The target is a winged helix-turn-helix transcriptional regulator from Eubacteriales.

Target sequence: MKNNFWNMLKEVESAYNFHRRKVMNKYSLSAIEVDVMLFLANNGGLNTAADIVSVRKISKSHVSLATDELYKKGYICKKVDSANRKRICLFITPKADEIVRYGQEQQEEFMKKIGDGFSEDEKRQFFDSFDRIIDNVRRFYNVKPKESTD

Starting minibinder: MSPSSPPTPEDRERFRELAEEFIRAVGEGPRALQSVPLTPEDEALHDRVAANPETPEDEALVLGFQFAVLLQFLDRLMQGLAYFRFPEYRRR

Backbone model:
């Protein structure tokens, strides 16, 4: 087992991209367009281009192109925030409801496949082991919530 | 400085701070985790410590960091936290 951690993440990415490609092909959307739509669907309260750029590490220019295309296709609409006229909020339209549902189904299928063979107890034990690591760090090393050394 | 050089005491301190930030962010919730930056320099720092653990605590921090990064990575891939989409991961 000589694979490094980062290579394993790229294998996971390839598996997810298989599912994302199904959404892209069925609805004639780019990868970024699918990503923008699912971001808006999955992240209530985060709905500006700036939110997408800051959270998802997708370039500002790529987000701008994708939102413009989605807007032209009628899959998103844009509304100026009544409290801040410089803030433009993005919303998925009813025309895109099927695309969002299919995209979320593909995400659920991906998670089901990578979790295949794991019981609910095994999944729970996985997170319990992580919590125990955190507890040990806190107990033995006086971990500080945040500390500037600058 | 060669990428294959063993970590310095400063490298181990920096990695501890990095790992603790990621581990803490998992416990605080998905939005906190999404906000933690991961730079190529951070990845290289992880690699140096992971290849040269000195203590069981180094090993535990490496595992905790890797788990937190995996969660962040899946969240970014799926454009929404696996954590929120699967109720067993949600905070109440």
């Amino acid at each position: 087992m000589k694979n490094n951690f980062w290579n394993m993440l790229k294998e996971v990415e390839s598996a997810y991209n298989f599912h994302r490609r199904k959404v892209m092909n069925k609805y004639s959307l780019s990868a970024i367009e699918v990503d923008v739509m699912l971001f808006l669907a999955n992240n209530g309260g985060l709905n500006t281009a700036a939110d997408i750029v800051s959270v998802r590490k997708i370039s500002k220019s790529h987000v701008s192109l994708a939102t413009d295309e989605l807007y032209k296709k009628g899959y998103i609409c844009k509304k100026v925030d009544s409290a801040n006229r410089k803030r433009i909020c993005l919303f998925i339209t009813p025309k895109a409801d099927e695309i969002v549902r299919y995209g979320q189904e593909q995400q659920e299928e991906f998670m089901k496949k990578i979790g295949d063979g794991f019981s609910e107890d095994e999944k729970r034990q996985f997170f319990d082991s992580f919590d125990r690591i955190i507890d040990n760090v806190r107990r033995f090393y006086n971990v500080k919530p945040k500390e500037s050394t600058d | 400085m060669s990428p294959s050089s063993p970590p310095t005491p400063e490298d181990r301190e920096r990695f501890r701070e990095l790992a603790e930030e990621f581990i803490r962010a998992v416990g605080e919730g998905p939005r906190a985790l999404q906000s933690v930056p991961l730079t190529p320099e951070d990845e290289a720092l992880h690699d140096r410590v992971a290849a040269n653990p000195e203590t069981p605590e180094d090993e535990a921090l490496v595992l905790g960091f890797q788990f937190a990064v995996l969660l962040q990575f899946l969240d970014r891939l799926m454009q929404g936290l696996a954590y929120f989409r699967f109720p067993e991961y949600r905070r109440r």

All structures and binding effects described here are computed, not measured.

## Mutant 1: Q34W/R85H

Set against the starting design, the Q34W/R85H variant is predicted to be an equivalent binder. On binder helix 2, tryptophan keeps the glutamine's contact with target V55 and also reaches L46. On helix 5, histidine gives up the arginine's packing against target Q104 and only grazes F130 and I134. The pose shifts, with gains and losses elsewhere that may cancel out. The starting design remains the running best.

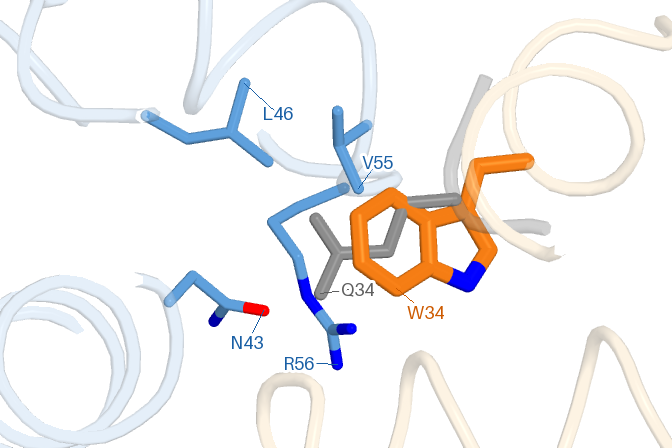
Q34W, with the old side chain in gray, the new one in orange, and target N43, L46, V55 and R56 in blue. In every panel, a dashed line is a polar contact in that particular model; the discussion ignores those that don't recur across predictions.

## Mutant 2: Y89F

Computationally, the binder carrying Y89F binds comparably to the running best. Either ring at this loop position rests against target F127, which suggests that the hydroxyl adds little. Binder D75 also loses its salt bridge and backbone hydrogen bond to target R56, at no evident cost. The swap is not kept.

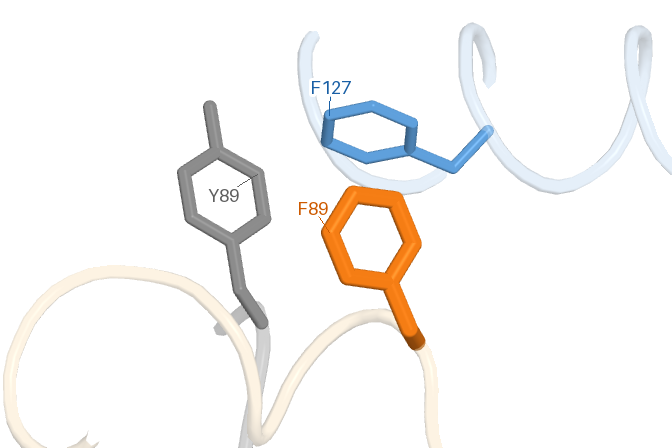
Y89F beside target F127, with the old binder superimposed on the new pose.

## Mutant 3: E21Q

Placed in the running best, E21Q appears favorable to modelled binding. Neither side chain at this helix 1 position makes a lasting contact with the target, so the effect is presumably indirect, perhaps through removal of a negative charge. Elsewhere, binder E28 gains a salt bridge to target K146, and binder L81 settles against target Q107. This mutant becomes the running best.

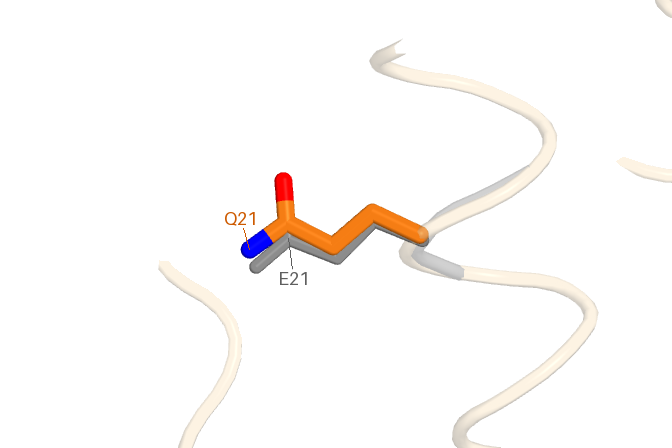
E21Q, with the old binder overlaid on the new pose and no target residue near enough to draw.

## Mutant 4: D47Y/F86S

The predicted binding outlook for D47Y/F86S is strongly negative. Binder D47, on helix 3, hydrogen bonds to target W6, whereas the bulky tyrosine merely brushes target N4. Loop position 86 has no stable target contact before or after. The pose shifts, and binder M78 loses its backbone hydrogen bonds to target N42 and Q107. Losing the partner for the tryptophan's indole NH is a plausible cause, although F86S could matter through the binder's own fold. Both swaps are dropped.

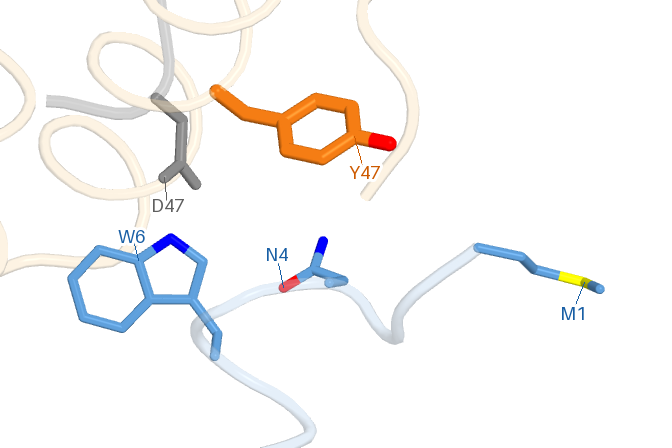
D47Y with target M1, N4 and W6.

## Mutant 5: M1P/F86V/R92E

Next to the running best, the M1P/F86V/R92E variant is expected to bind about equally well. All three positions lie in binder loops and none engages the target consistently, which may be why even a charge reversal is tolerated. Binder R76 and L81 stop packing against target R56 and Q107, respectively. The running best is unchanged.

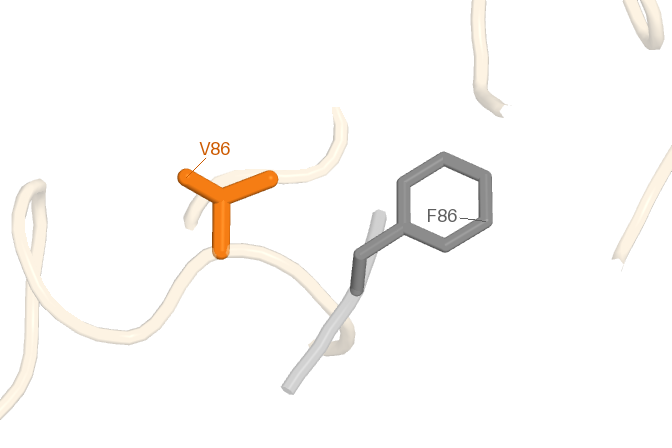
F86V, with the old binder overlaid on the new pose and no target residue close enough to show.

## Mutant 6: R76L

Set against the running best, R76L is a weaker binder in the prediction. Binder R76, on helix 4, lies close to the like charge of target R56, so a neutral residue might seem helpful. Leucine also preserves the packing and the backbone hydrogen bond there, leaving the decline unexplained by local contacts. The one loss elsewhere is the salt bridge from binder E28 to target K146. Arginine stays.

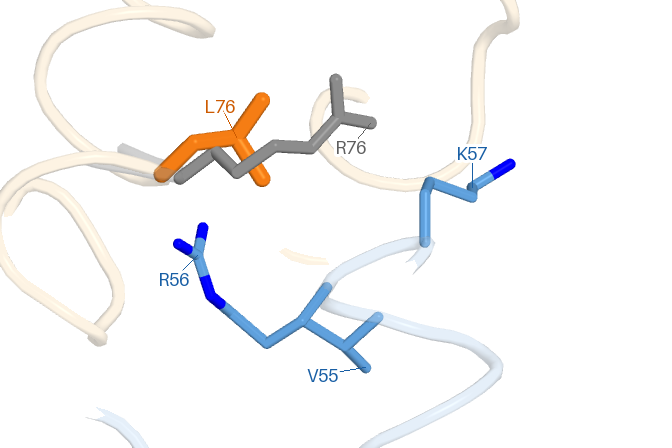
R76L alongside target V55, R56 and K57.

## Mutant 7: E43R/L81Y

In the computation, the binder carrying E43R/L81Y compares favorably with the running best. On helix 5, leucine touches only target Q107, while tyrosine spreads across Q107, E108 and M111. On helix 3, position 43 lies against target W6 with either charge. The broader aromatic contact is an attractive explanation, but neither swap is tested alone. Binder E28 loses its bridge to target K146 here too, so that bridge looks dispensable. Both swaps join E21Q in the running best.

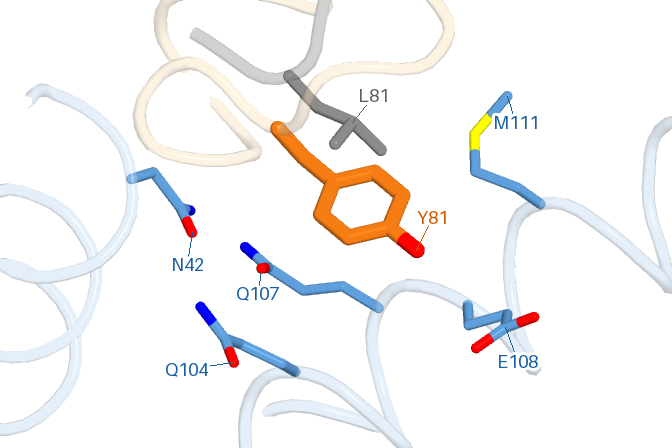
L81Y among target N42, Q104, Q107, E108 and M111.

## Mutant 8: H46W/D47I

In the running best, H46W/D47I seems highly unfavorable to predicted binding. Tryptophan covers target F5 and W6 as histidine does, but isoleucine cannot supply the aspartate's hydrogen bond to W6 and scarcely reaches target M1. Binder L38 and V69 also come away from target W6. Both mutants that replace D47 thus fare badly, which points to that hydrogen bond, although each carries a second swap. This helix 3 pair is discarded.

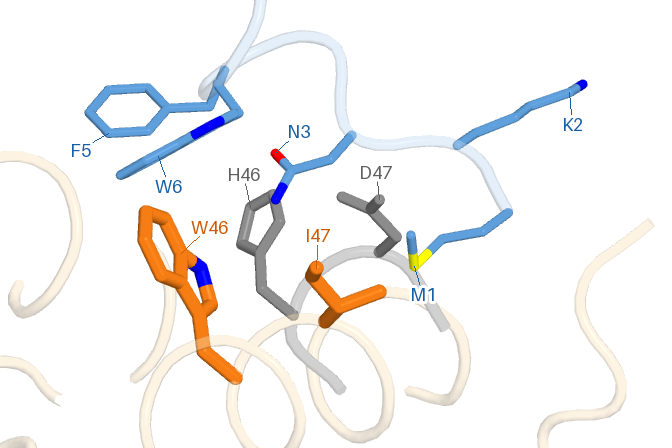
H46W/D47I with target M1, K2, N3, F5 and W6.

## Mutant 9: Q66Y/M78F

For Q66Y/M78F, the computed outlook is much poorer binding. On helix 4, position 66 keeps its contact with target F5. Further along, methionine fits among target Y16, Q107, F110 and M111, whereas phenylalanine retains only F110 and M111 and loses the backbone hydrogen bond to Q107. The pose moves, and binder Q79 loses its backbone bond to target N42. A rigid ring may not fit where a flexible chain does, though Q66Y could share the blame. Neither swap is kept.

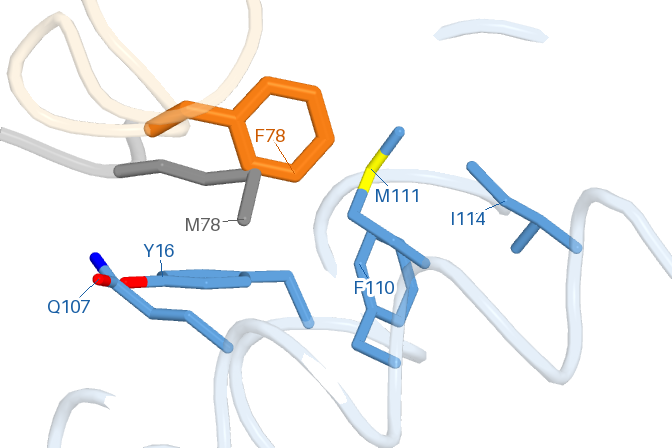
M78F among target Y16, Q107, F110, M111 and I114.

## Mutant 10: Q79N

Next to the running best, Q79N is predicted to bind equally well. The shorter amide in this binder loop still sits against target D35, L38 and F39, with backbone hydrogen bonds to N42 and N43. It stops packing against target R56 but keeps the hydrogen bond to it and adds one to D35. Either amide seems to suit this partly polar site, and glutamine stays.

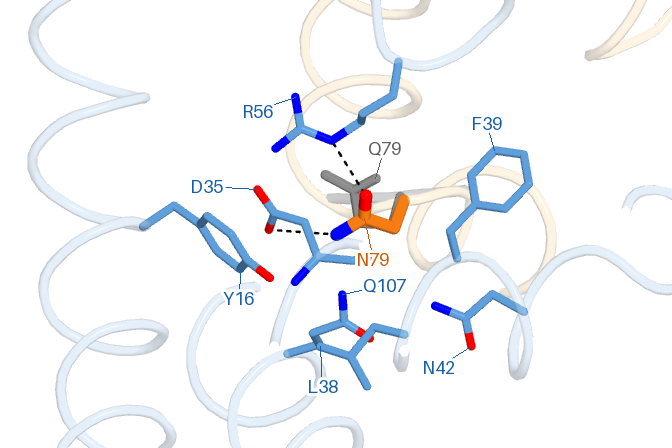
Q79N with nearby target residues, including D35, L38, F39, N42 and R56.

## Mutant 11: Y89F

Set against the present running best, Y89F is again modelled as an equivalent binder. This time phenylalanine only skims target F127, while binder R31 picks up a contact with target L46. Close packing at this loop position therefore seems to matter little. Tyrosine is retained.

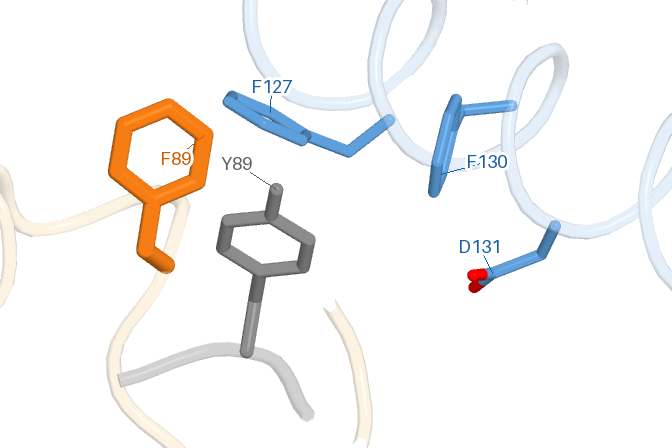
Y89F near target F127, F130 and D131.

## Mutant 12: V26K/V69F/F73K

Computationally, V26K/V69F/F73K binds less well than the running best. On binder helix 1, K26 trades the valine's contact with target F130 for packing against I134 and a salt bridge to D131. On helix 4, F69 extends beyond target F5 and W6 to L9, while binder K73 pairs with target E13 but gives up the ring's contacts with L9 and V12. The new salt bridges may not repay the lost hydrophobic packing and the cost of desolvating charges, though the three effects cannot be separated. All are dropped.

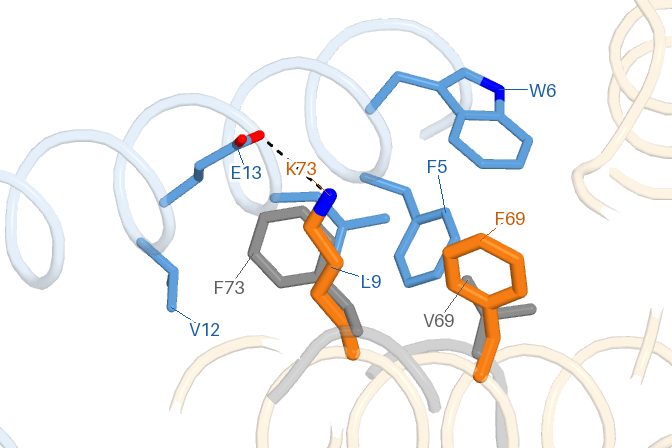
V69F/F73K facing target F5, W6, L9, V12 and E13.

## Mutant 13: R76S/G80I

Introduced into the running best, R76S/G80I looks very damaging to predicted binding. Serine loses the arginine's contacts with target R56 and K57 and lies against Y16 instead. In the binder's following loop, glycine lightly touches target N42 and N43, whereas isoleucine meets Q107. The pose shifts, and binder L77 leaves target E13 and Y16. A branched side chain may disrupt a turn that glycine allows, but replacing R76 is already unfavorable in mutant 6, so both swaps could contribute. Neither is carried forward.

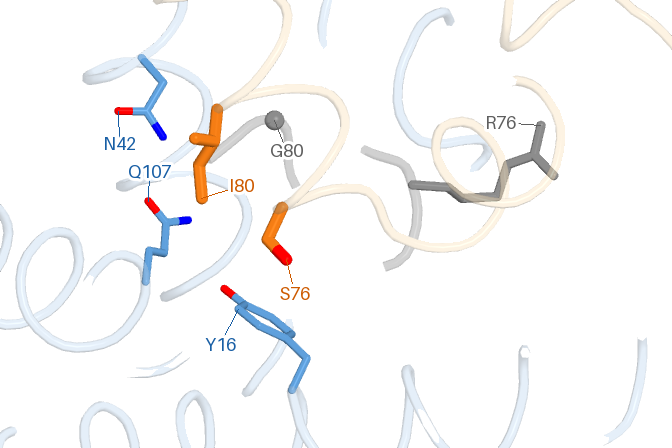
R76S/G80I with target Y16, N42 and Q107, the old binder superimposed on the new pose.

## Mutant 14: R24T/Q34Y

The modelled binding outlook for R24T/Q34Y is neutral. Position 24, on helix 1, exchanges glancing contacts with target K144 and K146 for an equally faint one with R138. Tyrosine on helix 2 rests on target V55, as glutamine does. As in mutant 1, an aromatic ring at binder position 34 brings no evident benefit, and the running best stands.

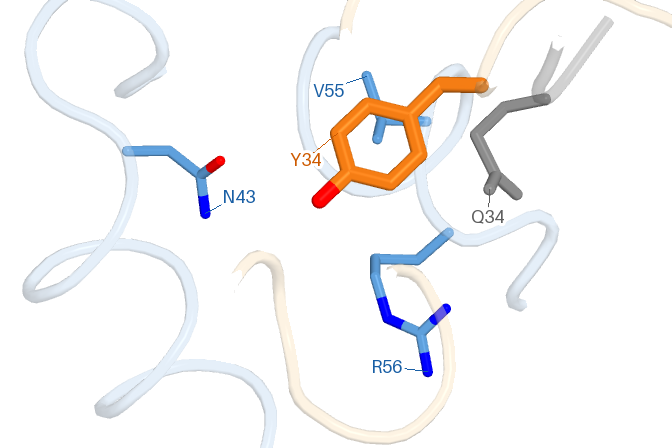
Q34Y beside target N43, V55 and R56.

## Mutant 15: L77I

Compared with the running best, L77I is expected to bind about as well. Both isomers at this helix 4 position lie against target E13 and Y16, so the site appears indifferent to where the side chain branches. The swap is not adopted here.

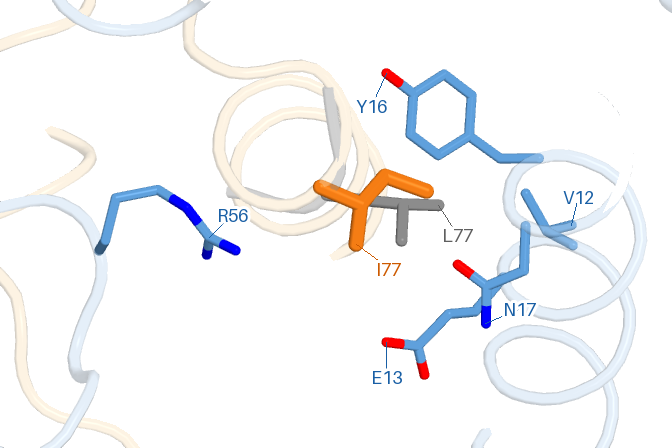
L77I with target V12, E13, Y16, N17 and R56.

## Mutant 16: E20A/L77I/F86Y

The E20A/L77I/F86Y variant, set against the running best, is predicted to be a stronger binder. On helix 1, alanine replaces the glutamate's packing against target V143 with light contacts to V137, Y141 and V143. Binder I77 keeps the leucine's partners, and Y86 in the loop makes no persistent target contact. Binder I23 gains target I133 and binder L70 gains target L9, while binder L61 loses target V137. Since L77I alone is neutral, the gain presumably involves E20A, F86Y or the combination, but the contacts do not settle which. All three are kept.

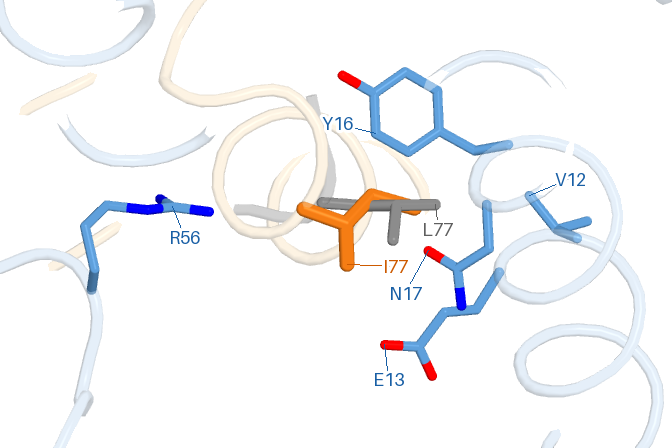
L77I in the triple mutant, with target V12, E13, Y16, N17 and R56.

## What the target wants

The best design overall carries E20A/E21Q/E43R/L77I/L81Y/F86Y. It is predicted to bind far better than the start, with a confidently modelled interface.

Final sequence: MSPSSPPTPEDRERFRELAAQFIRAVGEGPRALQSVPLTPEDRALHDRVAANPETPEDEALVLGFQFAVLLQFLDRIMQGYAYFRYPEYRRR

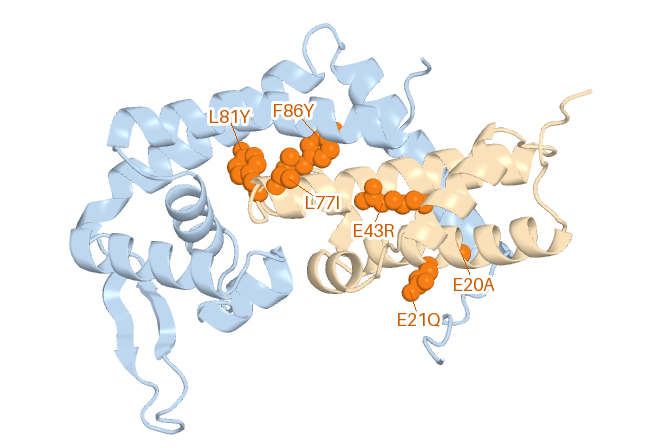
The final complex, with the target in pale blue, the binder in pale orange, and side chains that differ from the start as orange spheres.

The predictions favor a largely hydrophobic face on binder helix 4. Its V69, L70 and F73 cover target F5 and L9, its F67 meets target F126, F127 and F130, and its L74 meets target F110. From helix 1, I23 and V26 extend that surface over target F130, I133, I134 and V137. On helix 3, the models favor a hydrogen bond acceptor, D47, for target W6, with binder L38, R43 and H46 packed around the indole.

Where helix 4 runs into helix 5, the favored binder residues are arginine at 76, leucine or isoleucine at 77, flexible methionine at 78, either amide at 79, glycine at 80 and probably tyrosine at 81. Binder positions 34 and 89 tolerate the swaps tried. Each improvement also removes a binder glutamate, though only E21Q shows that benefit in isolation.

The predictions argue against replacing binder R76 and, on the evidence of combined swaps, against losing D47, adding bulk at 78 or 80, or trading hydrophobic packing at 26 and 73 for lysine salt bridges.